Student: The target is N-formylglutamate amidohydrolase from Hyphomicrobiaceae: MEKPLLLIGIHRDERPFGDRLAQLLGARCDLLRVENGLDNANPTPDGEFHYRIRHTEMYRQVLQQLHRRTGPVIDIHTGLNERGRCADIYCQSEGFLSCLDRALVARPPAGGKARGDVRRVKIVPHEANESRAVAEPGSRPVVWTYIPEAVWRNPHFLYIGIEVFLAAPGPGSEADHAYARDLVLLCADCSAHLEDRRPCLGTGA

The starting design is an 80-residue minibinder: MRRADALREGDLAAFDRMSREELVEAVSELRGEERFVIRLSRDQLRALNEVLSRMLDTHRFSLKEEPDGTYRLYARRRKE

In silico complex, binder last:
């Protein structure tokens, strides 16, 4: 199994957090560090389409550097949440997310506040998201994204998005980095047992 | 006159008369094209944001602001 690849710096202001996390993970992950990331994470309405053009092209450029990769790609982002440390984890694979559901109970990340502080969300195509208005109660939370399908639905590697919410802007604390490290390692473990992409690897093996 | 022609011509009155369904249809006509260039006001760009964003999977865009505050949108179908 090829090592997980840590993708950092899609948004420039989030790269210092990613750098600290990458240092902490060391040789456990390969690293793709975006040098000229996006400098606008919250566009005004007038700038929204311009932002989406750049966001799409950024990921298409990243995809060219991921050619022939088979190990999981773990895309690191940060957000702000005044109420404390929490995270969202995004993936198209229900098998992966179900593994995370169990793994988070068995091995909660360091410094987490509660079991529900890590949300596991399925990435769906835009059209499928529109039909969610009739979805069953209690179903998996879903989201659509402007990240190109060639990235999040890539046939060769598993795309995993992690957004770690920090209490303040900046590179995060050592506790934030340990929290993110534990999440990355849980994601790596669950990706190694992914049924959706490699049924011959088997669940439970 | 096709609705896509109004977008190419920057006909603000025709644009304002279009329902959301008509805008989607006009943009759908553009989705079939290999290349196009349209001129848009700021308000038109804002109104078309979601519809044009759905084309990012099929087209590569470049957006230029003109000296008069309008925009020129260049589009090219992605290879593959």
């Amino acid at each position: 199994m090829e090592k997980p690849l840590l993708l950092i710096g899609i948004h420039r202001d989030e790269r210092p957090f990613g750098d600290r996390l990458a240092q902490l993970l060391g040789a456990r992950c390969d690293l793709l560090r975006v040098e000229n990331g996006l400098d606008n994470a919250n566009p005004t309405p007038d700038g929204e389409f311009h932002y989406r053009i750049r966001h799409t092209e950024m990921y298409r450029q990243v995809l060219q550097q991921l050619h022939r990769r088979t190990g999981p790609v773990i895309d690191i982002h940060t957000g702000l949440n005044e109420r404390g440390r929490c995270a969202d984890i995004y993936c198209q694979s229900e098998g992966f997310l179900s593994c995370l559901d169990r793994a988070l109970v068995a091995r909660p990340p360091a410094g987490g506040k509660a079991r529900g502080d890590v949300r596991r969300v399925k990435i769906v195509p835009h059209e499928a998201n529109e039909s969610r208005a009739v979805a069953e109660p209690g179903s998996r939370p879903v989201v659509w994204t402007y990240i190109p399908e060639a990235v999040w639905r890539n046939p060769h590697f598993l795309y995993i998005g992690i957004e770690v919410f920090l209490a303040a802007p900046g590179p995060g604390s050592e506790a934030d980095h340990a929290y993110a490290r534990d999440l990355v390692l849980l994601c790596a473990d669950c990706s190694a047992h992914l049924e959706d992409r490699r049924p011959c690897l088997g669940t439970g093996a | 006159m096709r609705r896509a022609d109004a977008l190419r011509e920057g006909d603000l009155a025709a644009f304002d008369r279009m329902s959301r369904e008509e805008l989607v249809e006009a943009v759908s006509e553009l989705r079939g094209e290999e290349r196009f260039v349209i001129r848009l006001s700021r308000d038109q760009l804002r109104a078309l944001n979601e519809v044009l964003s759905r084309m990012l999977d099929t087209h590569r865009f470049s957006l230029k602001e003109e000296p008069d505050g309008t925009y020129r949108l260049y589009a090219r179908r992605r290879k593959e």

Where do they meet?

Tutor: Mostly along a target helix. Binder Leu45, Leu52, Leu56 and Phe61 gather around target Phe49. On either side, binder Arg42 and Arg46 form salt bridges with target Asp46, and binder Arg60 and Arg78 with target Glu57. All structures and outcomes here are computed rather than measured, so real binding may differ.

Student: Are the mutations L56E and E80A together predicted to improve on the start?

Tutor: No, they are a large step backward, with no reliable binding arrangement. Binder Leu56 rests against target Phe49, Arg52, Ile53 and Thr56, while binder Glu80 has no steady partner. Putting a charge into that largely nonpolar patch is the likelier problem, though the mutations are not separated.

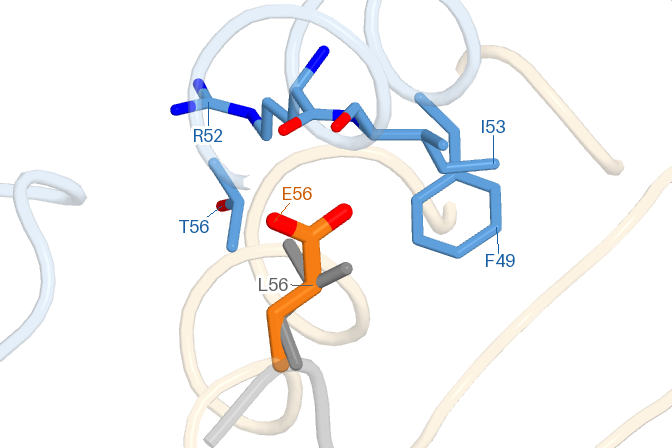
L56E is overlaid on the earlier pose, with the old side chain gray, the new one orange, and target Phe49, Arg52, Ile53 and Thr56 blue. In every panel, a dashed line is a polar contact in that particular model; some don't hold up in repeat predictions, and the text doesn't count them.

Student: Does binding get worse or better with N49H and D57H?

Tutor: Much worse, by prediction. Binder Asn49 grazes target Glu48, Phe49 and Arg52, and binder Asp57 sits near the like-charged target Glu149. Removing that repulsion sounds helpful, but the variant cannot be placed confidently, and these contacts do not explain why.

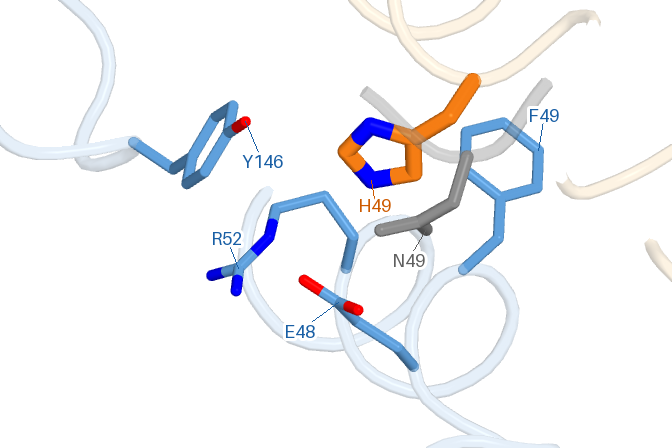
N49H is shown with target Glu48, Phe49, Arg52 and Tyr146.

Student: Might R46E with S53E be expected to bind more poorly?

Tutor: Yes, far more poorly, with no settled fit. Binder Arg46 pairs with target Asp46, so reversing its charge probably brings repulsion. Binder Ser53 lies against target Tyr146, where glutamate may be too large.

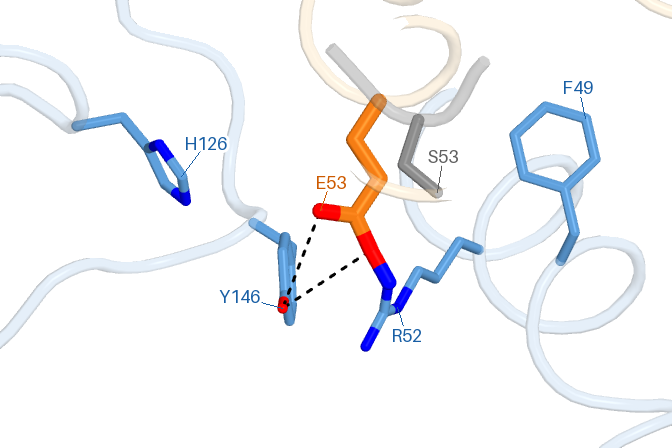
S53E is shown with target Phe49, Arg52, His126 and Tyr146.

Student: Is R46Y with F61W predicted to beat the running best?

Tutor: No, it falls far behind, and its placement is uncertain. Tyrosine cannot keep the salt bridge to target Asp46. Binder Phe61 reaches from a strand to target Phe49 and Ile53, and tryptophan may crowd them.

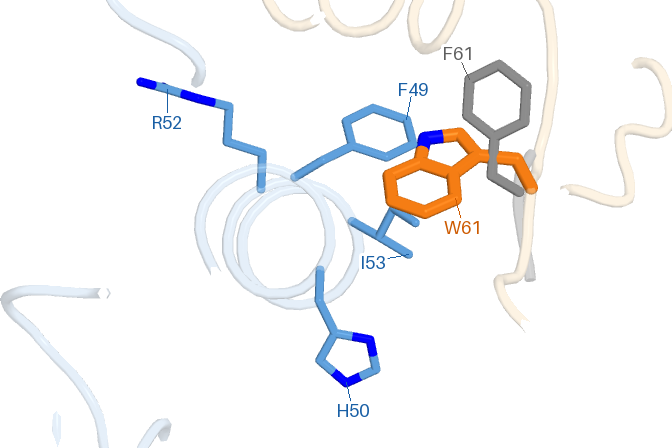
F61W is overlaid on the earlier pose beside target Phe49, His50, Arg52 and Ile53.

Student: Is binding worse or better with S53L and R78Q?

Tutor: Much worse in the model, with no convincing complex. Leucine adds bulk where the small binder Ser53 meets target Tyr146, and glutamine removes the charge that pairs binder Arg78 with target Glu57. Either could be responsible.

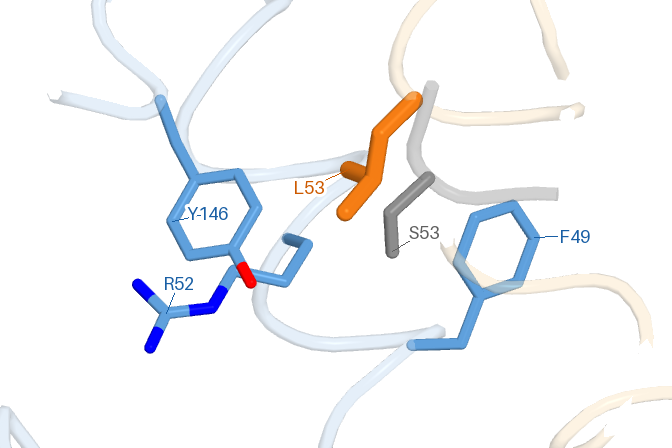
S53L is shown with target Phe49, Arg52 and Tyr146.

Student: Might N49Y with L73D weaken binding?

Tutor: Yes, much weaker binding is expected, and no clear interface emerges. Binder Asn49 and Leu73 both brush target Phe49. Tyrosine may be too bulky there, while aspartate puts a charge on a strand beside the nonpolar cluster.

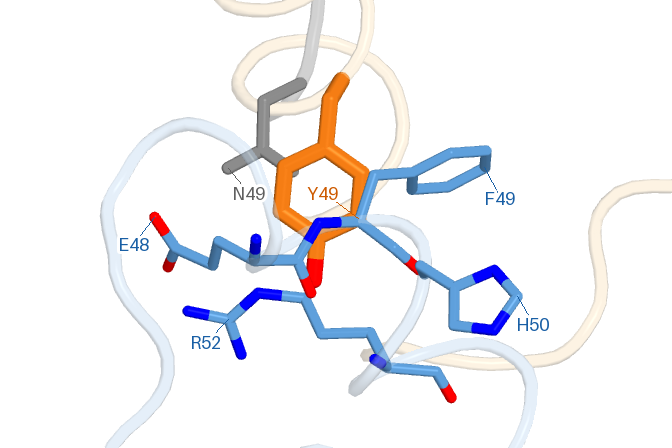
N49Y is overlaid on the earlier pose beside target Glu48, Phe49, His50 and Arg52.

Student: Are N49E and L52I a predicted improvement?

Tutor: No, a large setback, without a dependable fit. The new glutamate may repel target Glu48. Isoleucine branches closer to the backbone than leucine, which could disturb how binder position 52 meets target Phe49.

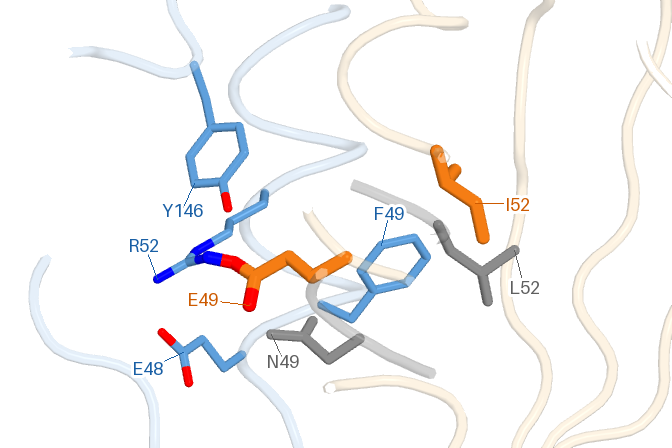
N49E and L52I are shown with target Glu48, Phe49, Arg52 and Tyr146.

Student: Which way does binding go with R46K and L52K?

Tutor: It is predicted to get far worse, leaving the placement unresolved. R46K keeps the positive charge facing target Asp46, though with different geometry. L52K puts a charge where leucine covers target Phe49, which seems the more damaging change.

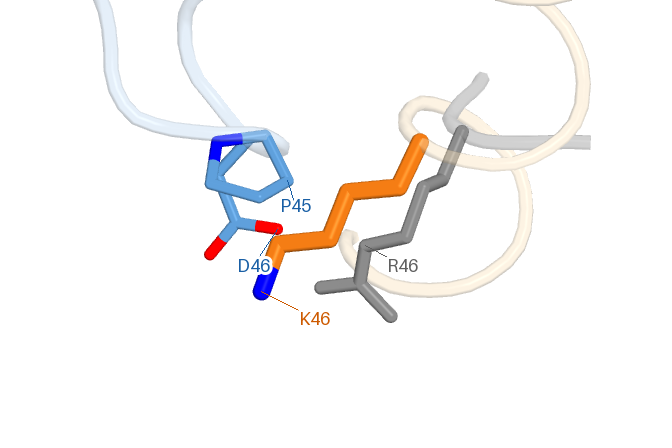
R46K is overlaid on the earlier pose beside target Pro45 and Asp46.

Student: Might E50N with R78D bind more poorly?

Tutor: Yes, far poorer binding is expected, with no trustworthy arrangement. Binder Glu50 only skims target His126. Aspartate at binder position 78 could suit the nearby target Arg60, but it gives up the salt bridge to target Glu57 and may repel it.

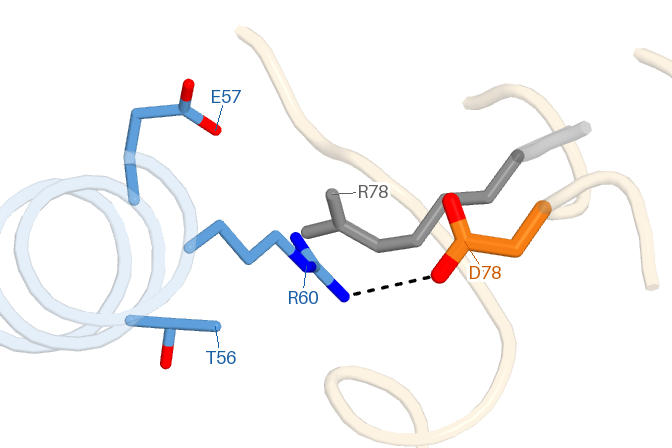
R78D is shown with target Thr56, Glu57 and Arg60.

Student: Are L48A and N49I predicted to improve on the running best?

Tutor: Yes, and both are carried forward. Binder position 48 has no steady target contact either way, but Ile49 sits against target Glu48 and Phe49, which asparagine only grazes. It plausibly extends the nonpolar face of the binder helix, although L48A may contribute.

Elsewhere, binder Glu50 gains a salt bridge to target Arg52, and binder Tyr71 gains packing and a hydrogen bond with target Asp46. Binder Arg46 loses its bridge to target Asp46, and binder Leu56 its contact with target Phe49, so neither interaction looks indispensable.

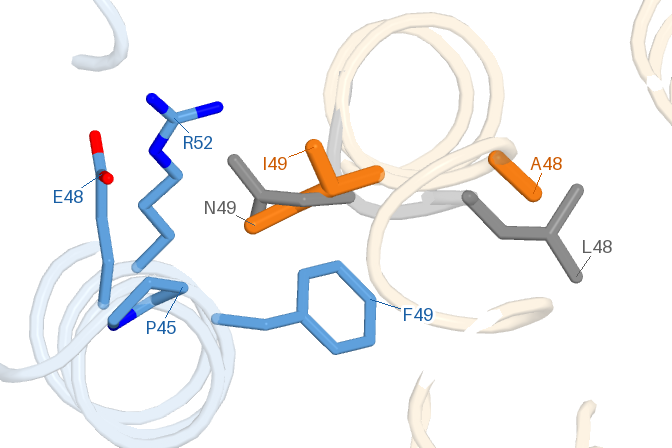
N49I and L48A are shown with target Pro45, Glu48, Phe49 and Arg52.

Student: From there, is binding worse or better with L56G and D57K?

Tutor: Much worse, as modelled, with no firm placement. Glycine removes the side chain touching target Arg52, Ile53 and Thr56, and may loosen the binder helix. In the running best, binder Asp57 forms a salt bridge with target Arg60, which lysine would probably repel, despite suiting target Glu149.

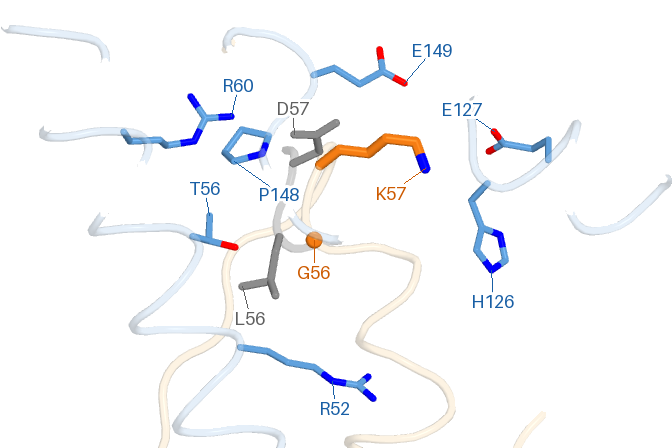
D57K and L56G are overlaid on the earlier pose beside target Arg52, Thr56, Arg60, His126, Glu127, Pro148 and Glu149.

Student: Might R42K with E80I weaken binding?

Tutor: Yes, a large loss is expected, and the complex becomes uncertain. Binder Glu80 now pairs with target Arg60, which isoleucine cannot do. Lysine may also fail to reproduce binder Arg42's bridge to target Asp46.

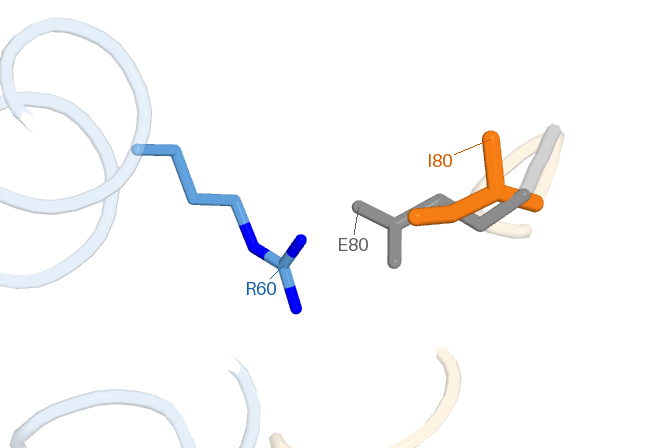
E80I is overlaid on the earlier pose beside target Arg60.

Student: Is S19T with K79E a predicted step forward?

Tutor: No, a long step backward, with no reliable fit. Both positions lie in binder loops without steady target partners, so the contacts do not explain this round.

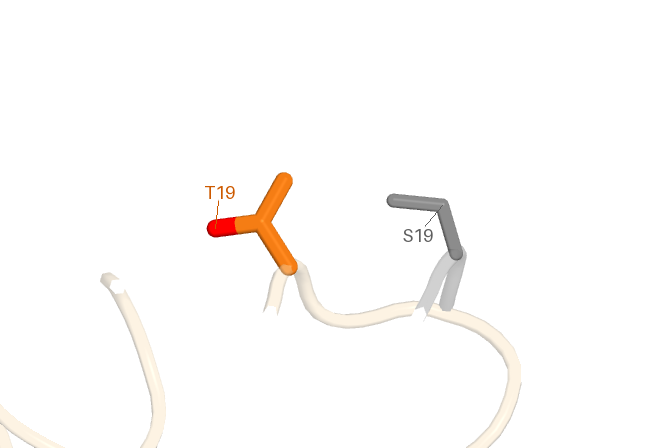
S19T is overlaid on the earlier pose, with no target residue close enough to draw.

Student: Does binding get worse or better with H59Y and Y74E?

Tutor: Better, by prediction, so both join the running best. These binder strand positions make no steady target contact before or after. An effect on the binder's own fold is possible, but that is conjecture.

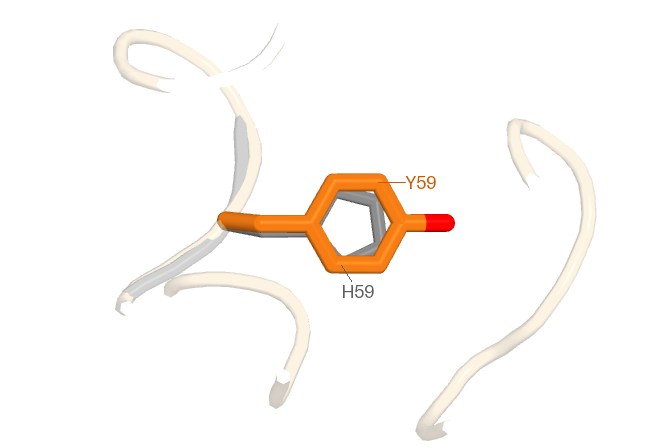
H59Y is shown with no target residue close enough to draw.

Student: Might S62E with Y71I bind more poorly?

Tutor: No, it is expected to bind better, and both mutations are kept. Binder Tyr71 by now only brushes target Asp46, and neither new side chain steadily touches the target. Binder Leu56 regains target Phe49, while binder Leu63 loses a backbone hydrogen bond to target His50. The gain may come indirectly, from a shift in packing.

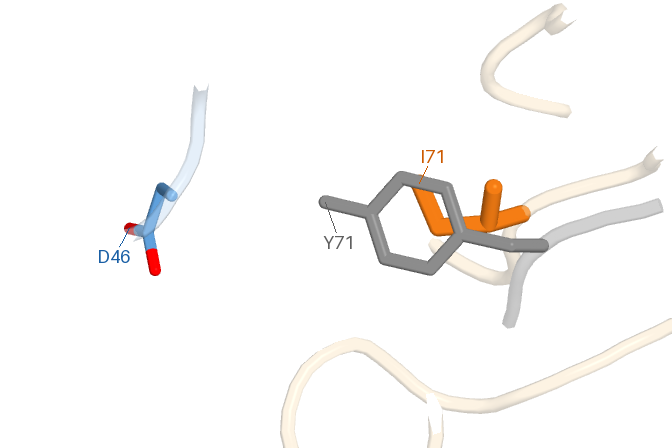
Y71I is shown with target Asp46.

Student: Are L45Y and L56K predicted to improve on that?

Tutor: No, they set it far back, with no credible arrangement. Both binder leucines touch target Phe49, and Leu56 also meets target Arg52, Ile53 and Thr56. Tyrosine may crowd the cluster, while lysine, like glutamate and glycine before it, probably cannot replace leucine's nonpolar packing.

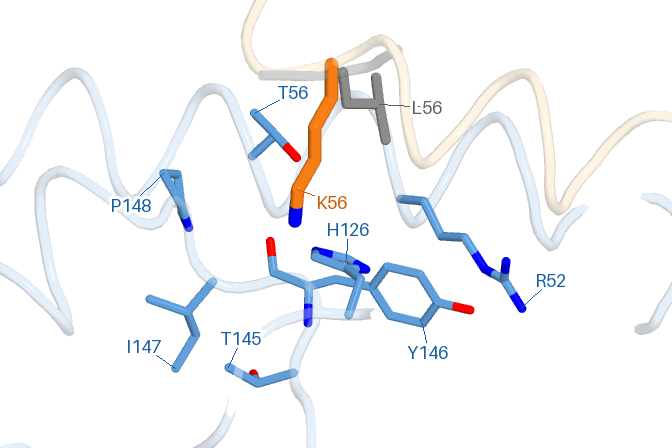
L56K is overlaid on the earlier pose beside target Arg52, Thr56, His126, Thr145, Tyr146, Ile147 and Pro148.

Student: Which design is best overall?

Tutor: The one carrying L48A, N49I, H59Y, S62E, Y71I and Y74E. It is predicted to be far better than the start, with a confidently modelled interface: MRRADALREGDLAAFDRMSREELVEAVSELRGEERFVIRLSRDQLRAAIEVLSRMLDTYRFELKEEPDGTIRLEARRRKE

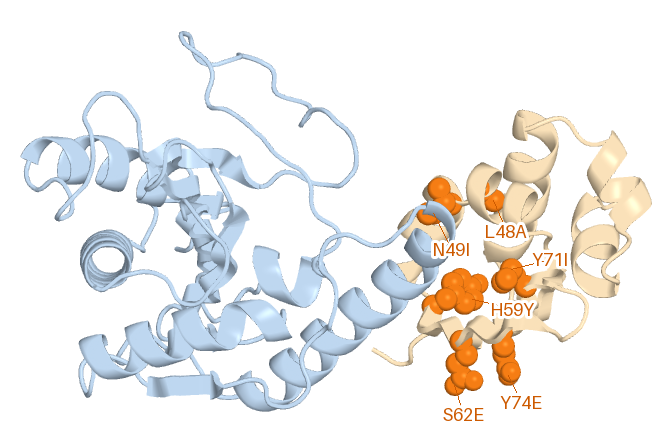
The final complex shows the target in pale blue and the binder in pale orange, with side chains that differ from the start as orange spheres.

Student: What does this target want from a binder?

Tutor: The predictions favor a nonpolar cluster around target Phe49, built from binder Leu45, Ile49, Leu52, Leu56, Phe61 and Leu73, with binder Leu63 covering target His50 and Ile53. Around it they favor complementary charges: binder Arg46 for target Asp46, binder Glu50 for target Arg52, binder Asp57 for target Arg60, and binder Arg60 and Arg78 for target Glu57. The small, polar binder Ser53 fits against target Tyr146 and hydrogen-bonds to target Arg52.

They disfavor charges within the cluster, glycine at binder position 56, extra bulk at 45, 53 or 61, and charge reversals at 46, 57 or 78. Since the mutations come in pairs, each of these preferences remains an inference.